# Substitutions in a minibinder against a nucleoside triphosphate pyrophosphohydrolase

The target is a nucleoside triphosphate pyrophosphohydrolase from unclassified Caudoviricetes.

Target sequence: MNRESKLIQIANYYGKEPQLRQTQEELAELILAISKTVRNDLHFQENFVEEVADVEIMLEQLKLFMTDSELNHLEFIKEAKIARQLERIEREKARKISQYEIEKFWGEK

Starting binder: PDIELIERLEDAIEKALARARHARREEGDLELMDRYMAQVARGVALLIAAHQGRADRPASEDFFREVA

Modelled complex:
Amino acid sequence: MNRESKLIQIANYYGKEPQLRQTQEELAELILAISKTVRNDLHFQENFVEEVADVEIMLEQLKLFMTDSELNHLEFIKEAKIARQLERIEREKARKISQYEIEKFWGEK
Amino acid sequence: PDIELIERLEDAIEKALARARHARREEGDLELMDRYMAQVARGVALLIAAHQGRADRPASEDFFREVA
């Protein structure tokens, strides 16, 4: 049985609501793992990888409850958000350059 | 950042989350689970603010009492 079939079996056994509620729990666990990482010099702590895996599994299961139209829309949104973030980075770089040029111009005092 | 406050918030959130999980898994009590998950959400907001240098100590102390 491949991974998708196994996840479908699990999701169908429990149903949509239990899987959504478990997803809330796993997201909270990942938030805690991130907090521990941040306060420990960005070193991943003991359970970090496990909490990432738990969330990834739950997101895969949530996608099984989506229609093909919703899945296509999801992919479109992901691509758009990535592009928007890259554009934001380019704008931030341009502002830094302009700030540097302003500071360079005025720094001759 | 206030590392001691952050650790206390982490511990309190973990307690509330364990109670939510127990309510769902062992008791099938979704209303009780929802109440504990609301505590988790409040704790998470406090935790994020603490990491950002915007700790709210009065609200955090209220949260600790609520979870106790």

Every structure and binding outcome here is predicted by computation; none is measured in a laboratory.

## Round 1: E4R+E7R+A12G+M33W

Q: In the binder's first helix, E7 forms a salt bridge with target R39, while E4 and A12 make no lasting contact. In its second helix, M33 rests against target R21 and E25. Is E4R+E7R+A12G+M33W a gain or a loss for binding?

A: A large predicted gain, and this variant becomes the current lead. W33 lies against target R21 and Q24 and hydrogen-bonds to E25, while binder R21 gains a salt bridge to target E26. Binder R4 and G12 stay unengaged, and R7 touches target R39 despite their like charges. Tryptophan's broad ring and NH donor plausibly help, but no substitution can be credited separately.

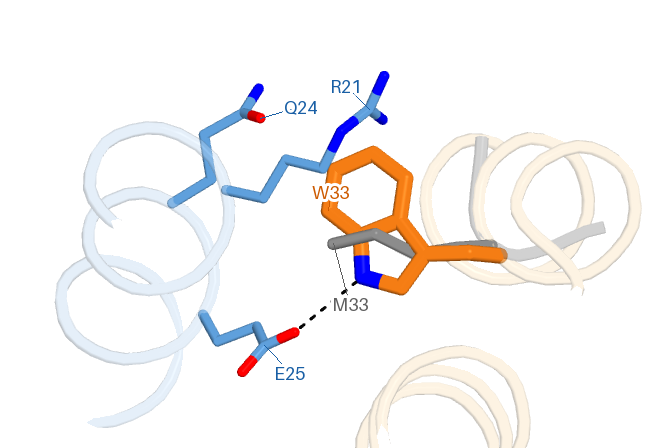
M33W beside target R21, Q24 and E25, with the old side chain gray, the new one orange and target residues blue. In every panel, a dashed line is a polar contact in that particular model; the text counts only contacts that most of the models share.

## Round 2: E14R+R21S+W33S+A38D

Q: Binder E14 touches target L32 and pairs with K36, and binder R21 bridges to target E25, E26 and E29. W33 meets target R21, Q24 and E25; binder A38 has no regular partner. Does E14R+R21S+W33S+A38D sacrifice binding strength?

A: Yes, predicted strength falls, so the current lead stands. R14 puts positive charge near target K36, S21 offers only a hydrogen bond to target E25, and S33 and D38 make no stable contact. Lost charge pairing and the missing ring may both contribute.

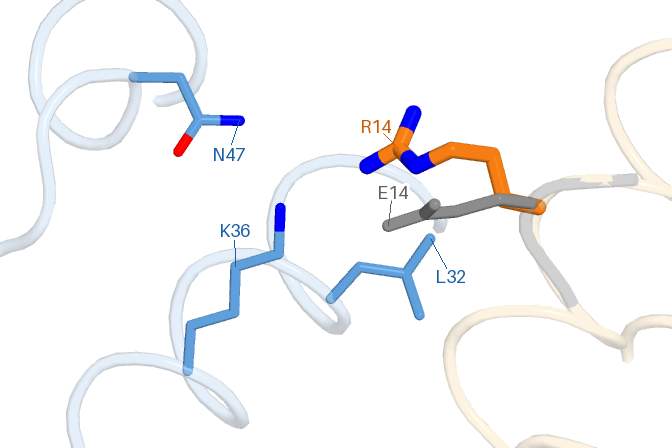
E14R with target L32, K36 and N47.

## Round 3: R7D+E10K+L30V+L47N

Q: Binder E10 nestles among target L32, S35, K36 and R39, hydrogen-bonding to S35 and pairing with R39. Binder R7, L30 and L47 touch target R39, R21 and S35, respectively. Does R7D+E10K+L30V+L47N weaken or strengthen the grip?

A: It greatly weakens the predicted grip. The binder cannot be placed reliably, so its new contacts are unknown. One suspect is the lysine introduced opposite the target's positive K36 and R39.

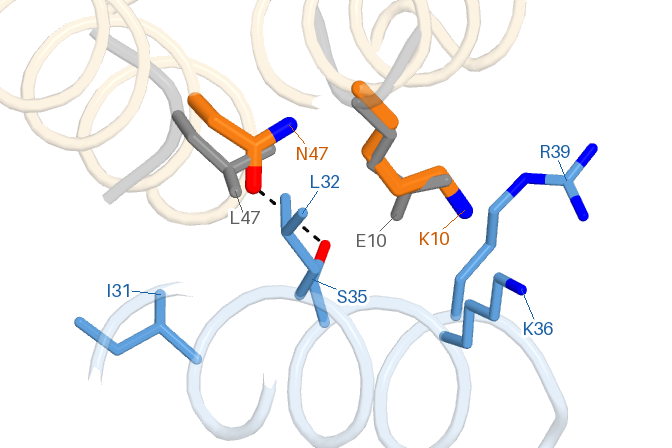
E10K and L47N with target I31, L32, S35, K36 and R39.

## Round 4: E10D+I13M+L17I+H51Y

Q: Alongside E10's contacts around target S35, binder I13 touches target L32, and L17 lies across target E25, A28 and E29. Binder H51 hydrogen-bonds to target S35 and touches V38. Which better describes E10D+I13M+L17I+H51Y: a stronger binder than the current lead, or a weaker one?

A: A weaker one, by prediction. D10 keeps its polar bonds but loses target K36, M13 only grazes target I31, and I17 loses target E25. Y51 adds a hydrogen bond to the backbone of target S35, which apparently cannot offset the looser packing.

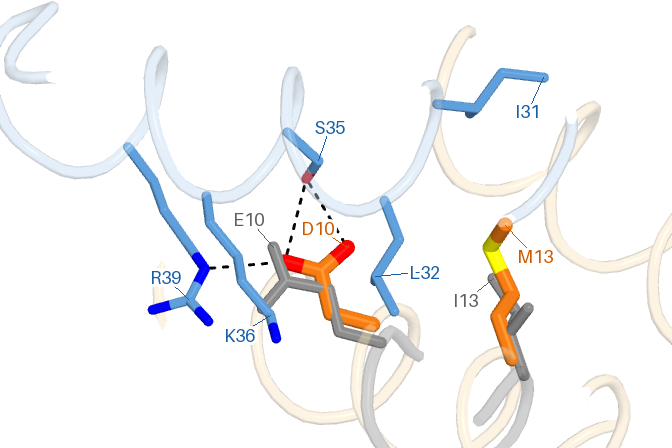
E10D and I13M with target I31, L32, S35, K36 and R39.

## Round 5: R7L+E14R+L17V+R21Y

Q: Along the binder's first helix, R7 meets target R39, E14 pairs with target K36, L17 covers target A28, and R21 bridges to the target's glutamates. True or false: R7L+E14R+L17V+R21Y strengthens binding.

A: False; predicted binding gets much weaker. No dependable bound arrangement emerges. Removing complementary charges at both binder positions 14 and 21 is a possible cause, though the other substitutions may share the blame.

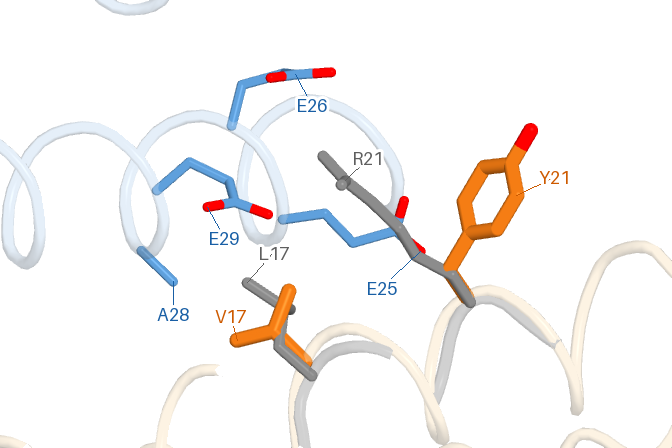
L17V and R21Y, overlaid on the earlier design's pose, with target E25, E26, A28 and E29.

## Round 6: E10D+E14Y+R21M+W33N

Q: Binder E10 and E14 pair with target R39 and K36, binder R21 with target E25, E26 and E29, and W33 leans on target R21 and Q24. Would you call E10D+E14Y+R21M+W33N a gain or a loss?

A: A large computed loss. The binder's placement is too uncertain to read contacts from. Tyrosine and methionine cannot form salt bridges, and asparagine lacks tryptophan's surface, so several supports probably fail together.

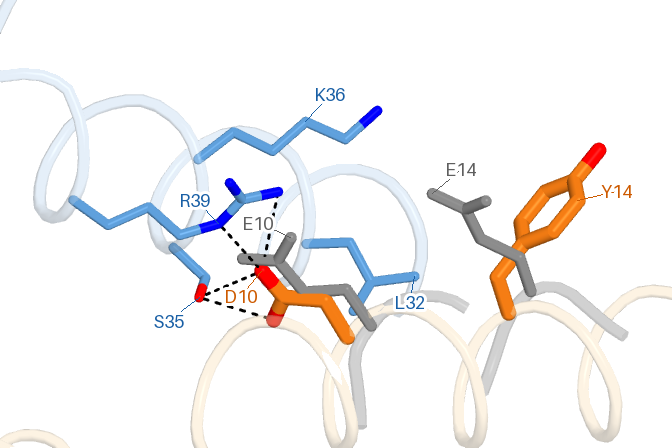
E10D and E14Y with target L32, S35, K36 and R39.

## Round 7: L17F

Q: Binder L17 sits against target A28, between E25 and E29. Does L17F sacrifice binding strength?

A: Yes, a great deal of predicted strength. F17 still touches target E25 and E29 but no longer A28. Nearby, binder R21 loses its packing against target E25 and its salt bridge to E26. The site seems to suit leucine's compact, branched tip better than a rigid ring, although both are hydrophobic.

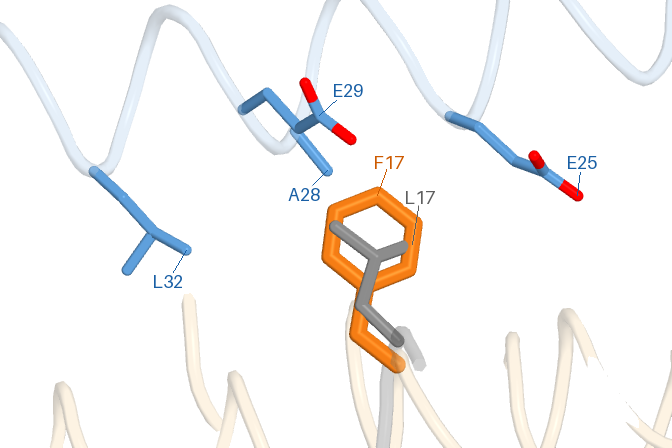
L17F with target E25, A28, E29 and L32.

## Round 8: L17Y

Q: Take the same binder leucine, in contact with target E25, A28 and E29. Does L17Y weaken or strengthen the grip?

A: It sharply weakens the modelled grip. Y17 gains a hydrogen bond to target E29 but, like phenylalanine, loses A28. That shared loss suggests that fit over the small alanine matters more than an extra polar bond.

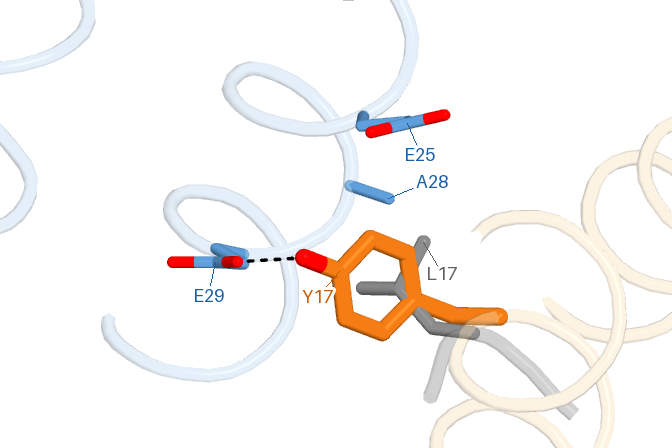
L17Y with target E25, A28 and E29.

## Round 9: I6V+R24S+L30D+H51Q

Q: Binder I6 brushes target S35 and R39, while R24 touches target R21 and Q22 and pairs with E25. Binder L30 meets target R21, and H51 meets target S35 and V38. Is I6V+R24S+L30D+H51Q a stronger binder than the current lead, or a weaker one?

A: It is predicted to be weaker. V6 changes little, and D30 gains a salt bridge to target R21. However, S24 gives up the bridge to target E25, and Q51 keeps target S35 but loses V38. Those losses may outweigh the new charge pair.

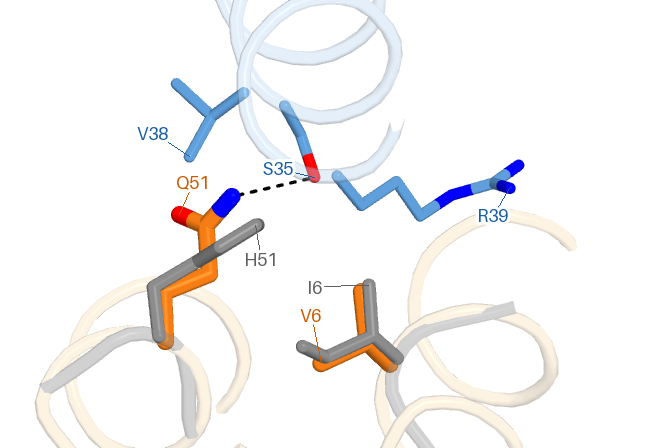
H51Q and I6V with target S35, V38 and R39.

## Round 10: D62A

Q: D62, in the binder's third helix, has no consistent contact with the target. True or false: D62A strengthens binding.

A: True, predicted binding improves, and D62A joins the current lead. A62 makes no consistent contact either, so the interface does not explain the result. Alanine favors helices more than aspartate does, which might steady the binder's fold.

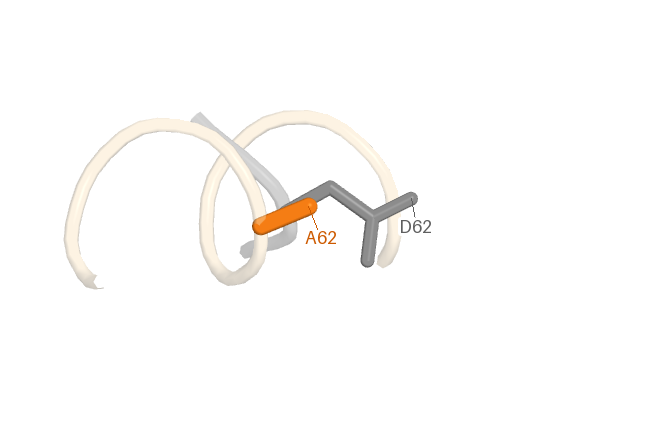
D62A, with no target residue close enough to be drawn.

## Round 11: I3V

Q: Near the start of the binder, I3 rests against target R39. In your view, is I3V a gain or a loss for binding?

A: Seemingly neither; the prediction is a wash, and the current lead keeps isoleucine. The smaller V3 only skims target R39, suggesting that close packing here contributes little.

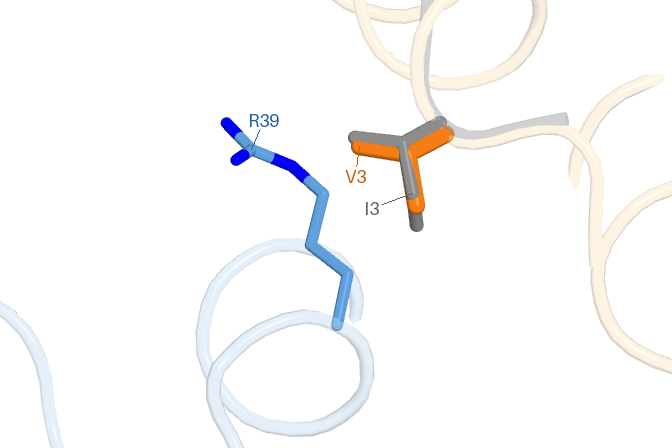
I3V with target R39.

## Round 12: R21D+R24S+V40E+H51Y

Q: Binder R21 and R24 both bridge to target E25, with the former also reaching E26 and E29. Binder V40 grazes target A28, and H51 meets target S35 and V38. Does R21D+R24S+V40E+H51Y sacrifice binding strength?

A: Yes, computed strength drops steeply. D21 places negative charge beside target E25, which S24 hardly reaches, and binder E14 loses its bridge to target K36. E40 now presses on target A28, and Y51 again bonds to the backbone of target S35. Trading attraction for repulsion at the acidic patch probably dominates, though this round cannot isolate it.

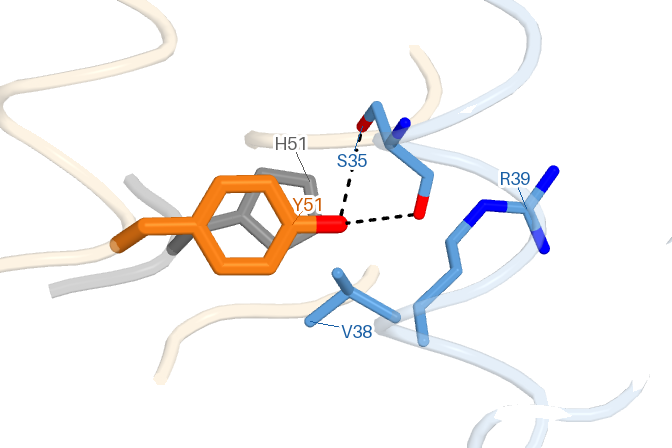
H51Y with target S35, V38 and R39.

## Round 13: E10K

Q: Binder E10 touches target L32 and K36, hydrogen-bonds to S35 and pairs with R39. Does E10K alone weaken or strengthen the grip?

A: It severely weakens the predicted grip, leaving no trustworthy bound structure. Lysine is presumably repelled by target K36 and R39. This substitution could account for round 3 by itself, although that does not show its companions there to be harmless.

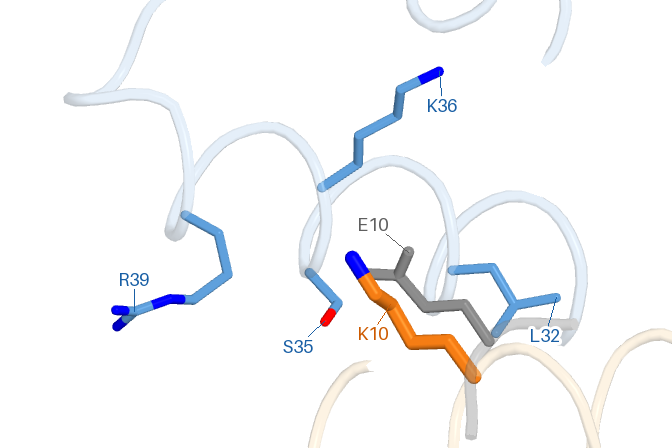
E10K with target L32, S35, K36 and R39.

## Round 14: R7Y+L17Q+R21L+L30I

Q: Binder R7 lies by target R39, L17 covers target A28, binder R21 pairs with the acidic patch, and L30 touches target R21. Which describes R7Y+L17Q+R21L+L30I: stronger than the current lead, or weaker?

A: Much weaker, as modelled. Y7 hydrogen-bonds to target R39, and I30 keeps its contact. Q17 bonds to the backbone of target E25 but loses A28 and E29, while L21 forms no salt bridges. The new hydrogen bonds appear to be poor compensation.

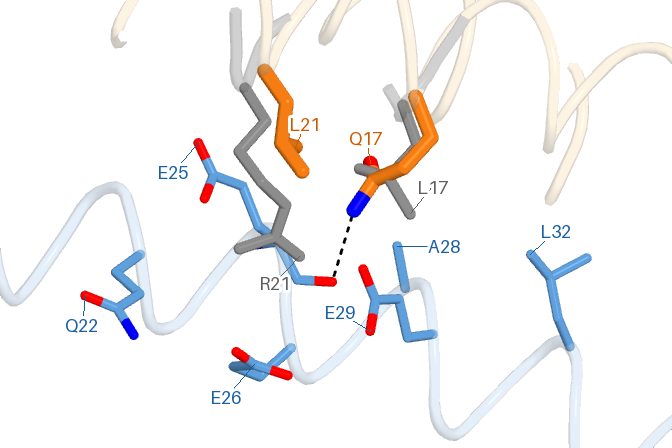
L17Q and R21L with target Q22, E25, E26, A28, E29 and L32.

## Round 15: E10D

Q: Return to binder E10, set among target L32, S35, K36 and R39. True or false: E10D alone strengthens binding.

A: False; binding is expected to weaken. D10 retains the hydrogen bond to target S35 and the salt bridge to R39, but loses the surrounding packing. Set beside the larger penalty for lysine, this suggests that both negative charge and glutamate's extra methylene matter.

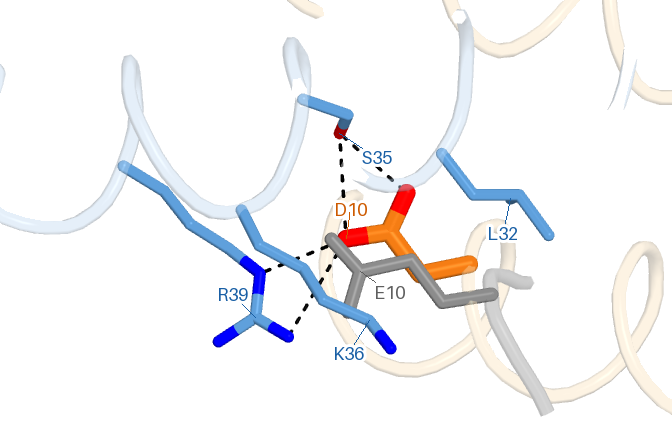
E10D with target L32, S35, K36 and R39.

## Round 16: I6V+R7E+W33S+H51N

Q: Binder I6 and R7 lie by target R39, W33 engages target R21 and E25, and H51 meets target S35 and V38. Is I6V+R7E+W33S+H51N a gain or a loss?

A: A large predicted loss. E7 restores the salt bridge to target R39, and V6 remains peripheral. S33 has no lasting contact, however, and N51 keeps only the hydrogen bond to target S35. Reduced packing along the binder's second helix is a likely contributor.

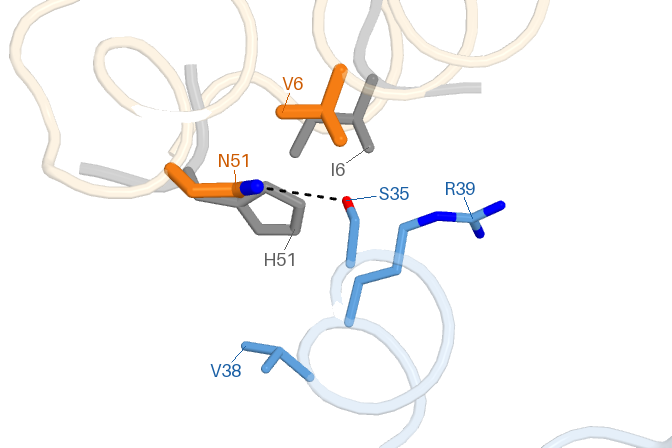
H51N and I6V with target S35, V38 and R39.

## The resulting design

The best design overall carries E4R+E7R+A12G+M33W+D62A. It is predicted to bind far better than the starting binder, with a confidently modelled interface.

Final sequence: PDIRLIRRLEDGIEKALARARHARREEGDLELWDRYMAQVARGVALLIAAHQGRADRPASEAFFREVA

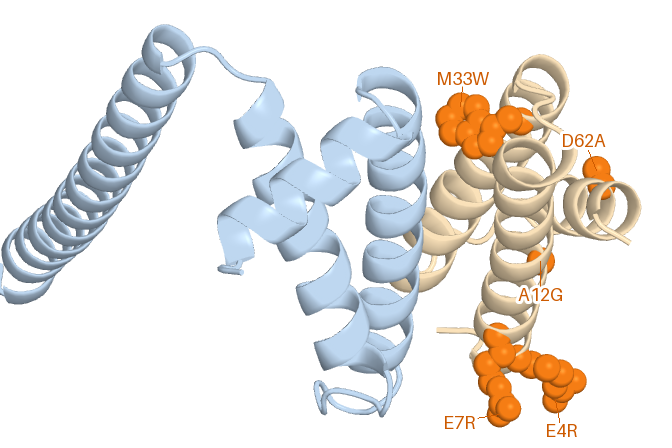
The whole final complex, with the target pale blue, the binder pale orange and side chains that differ from the start as orange spheres.

## What this target wants

The predictions favor a first helix that complements the target's charges. Binder E10 and E14 face target R39 and K36, while binder R21 and R24 face the acidic patch around target E25. Between them, binder L17 fits over target A28. Single substitutions support glutamate at 10 and leucine at 17 most directly; the evidence for the other charges comes from combinations.

On the second helix, the predictions favor designs with W33 against target R21 and E25, and H51 against target S35 and V38, though neither is tested alone. Away from the interface, they prefer alanine to aspartate at binder position 62.

They disfavor shortening binder E10 or reversing its charge, putting phenylalanine or tyrosine at 17, and combinations that remove the arginines at 21 and 24 or shrink W33. An added hydrogen bond or salt bridge repeatedly fails to rescue predicted binding when existing packing is lost.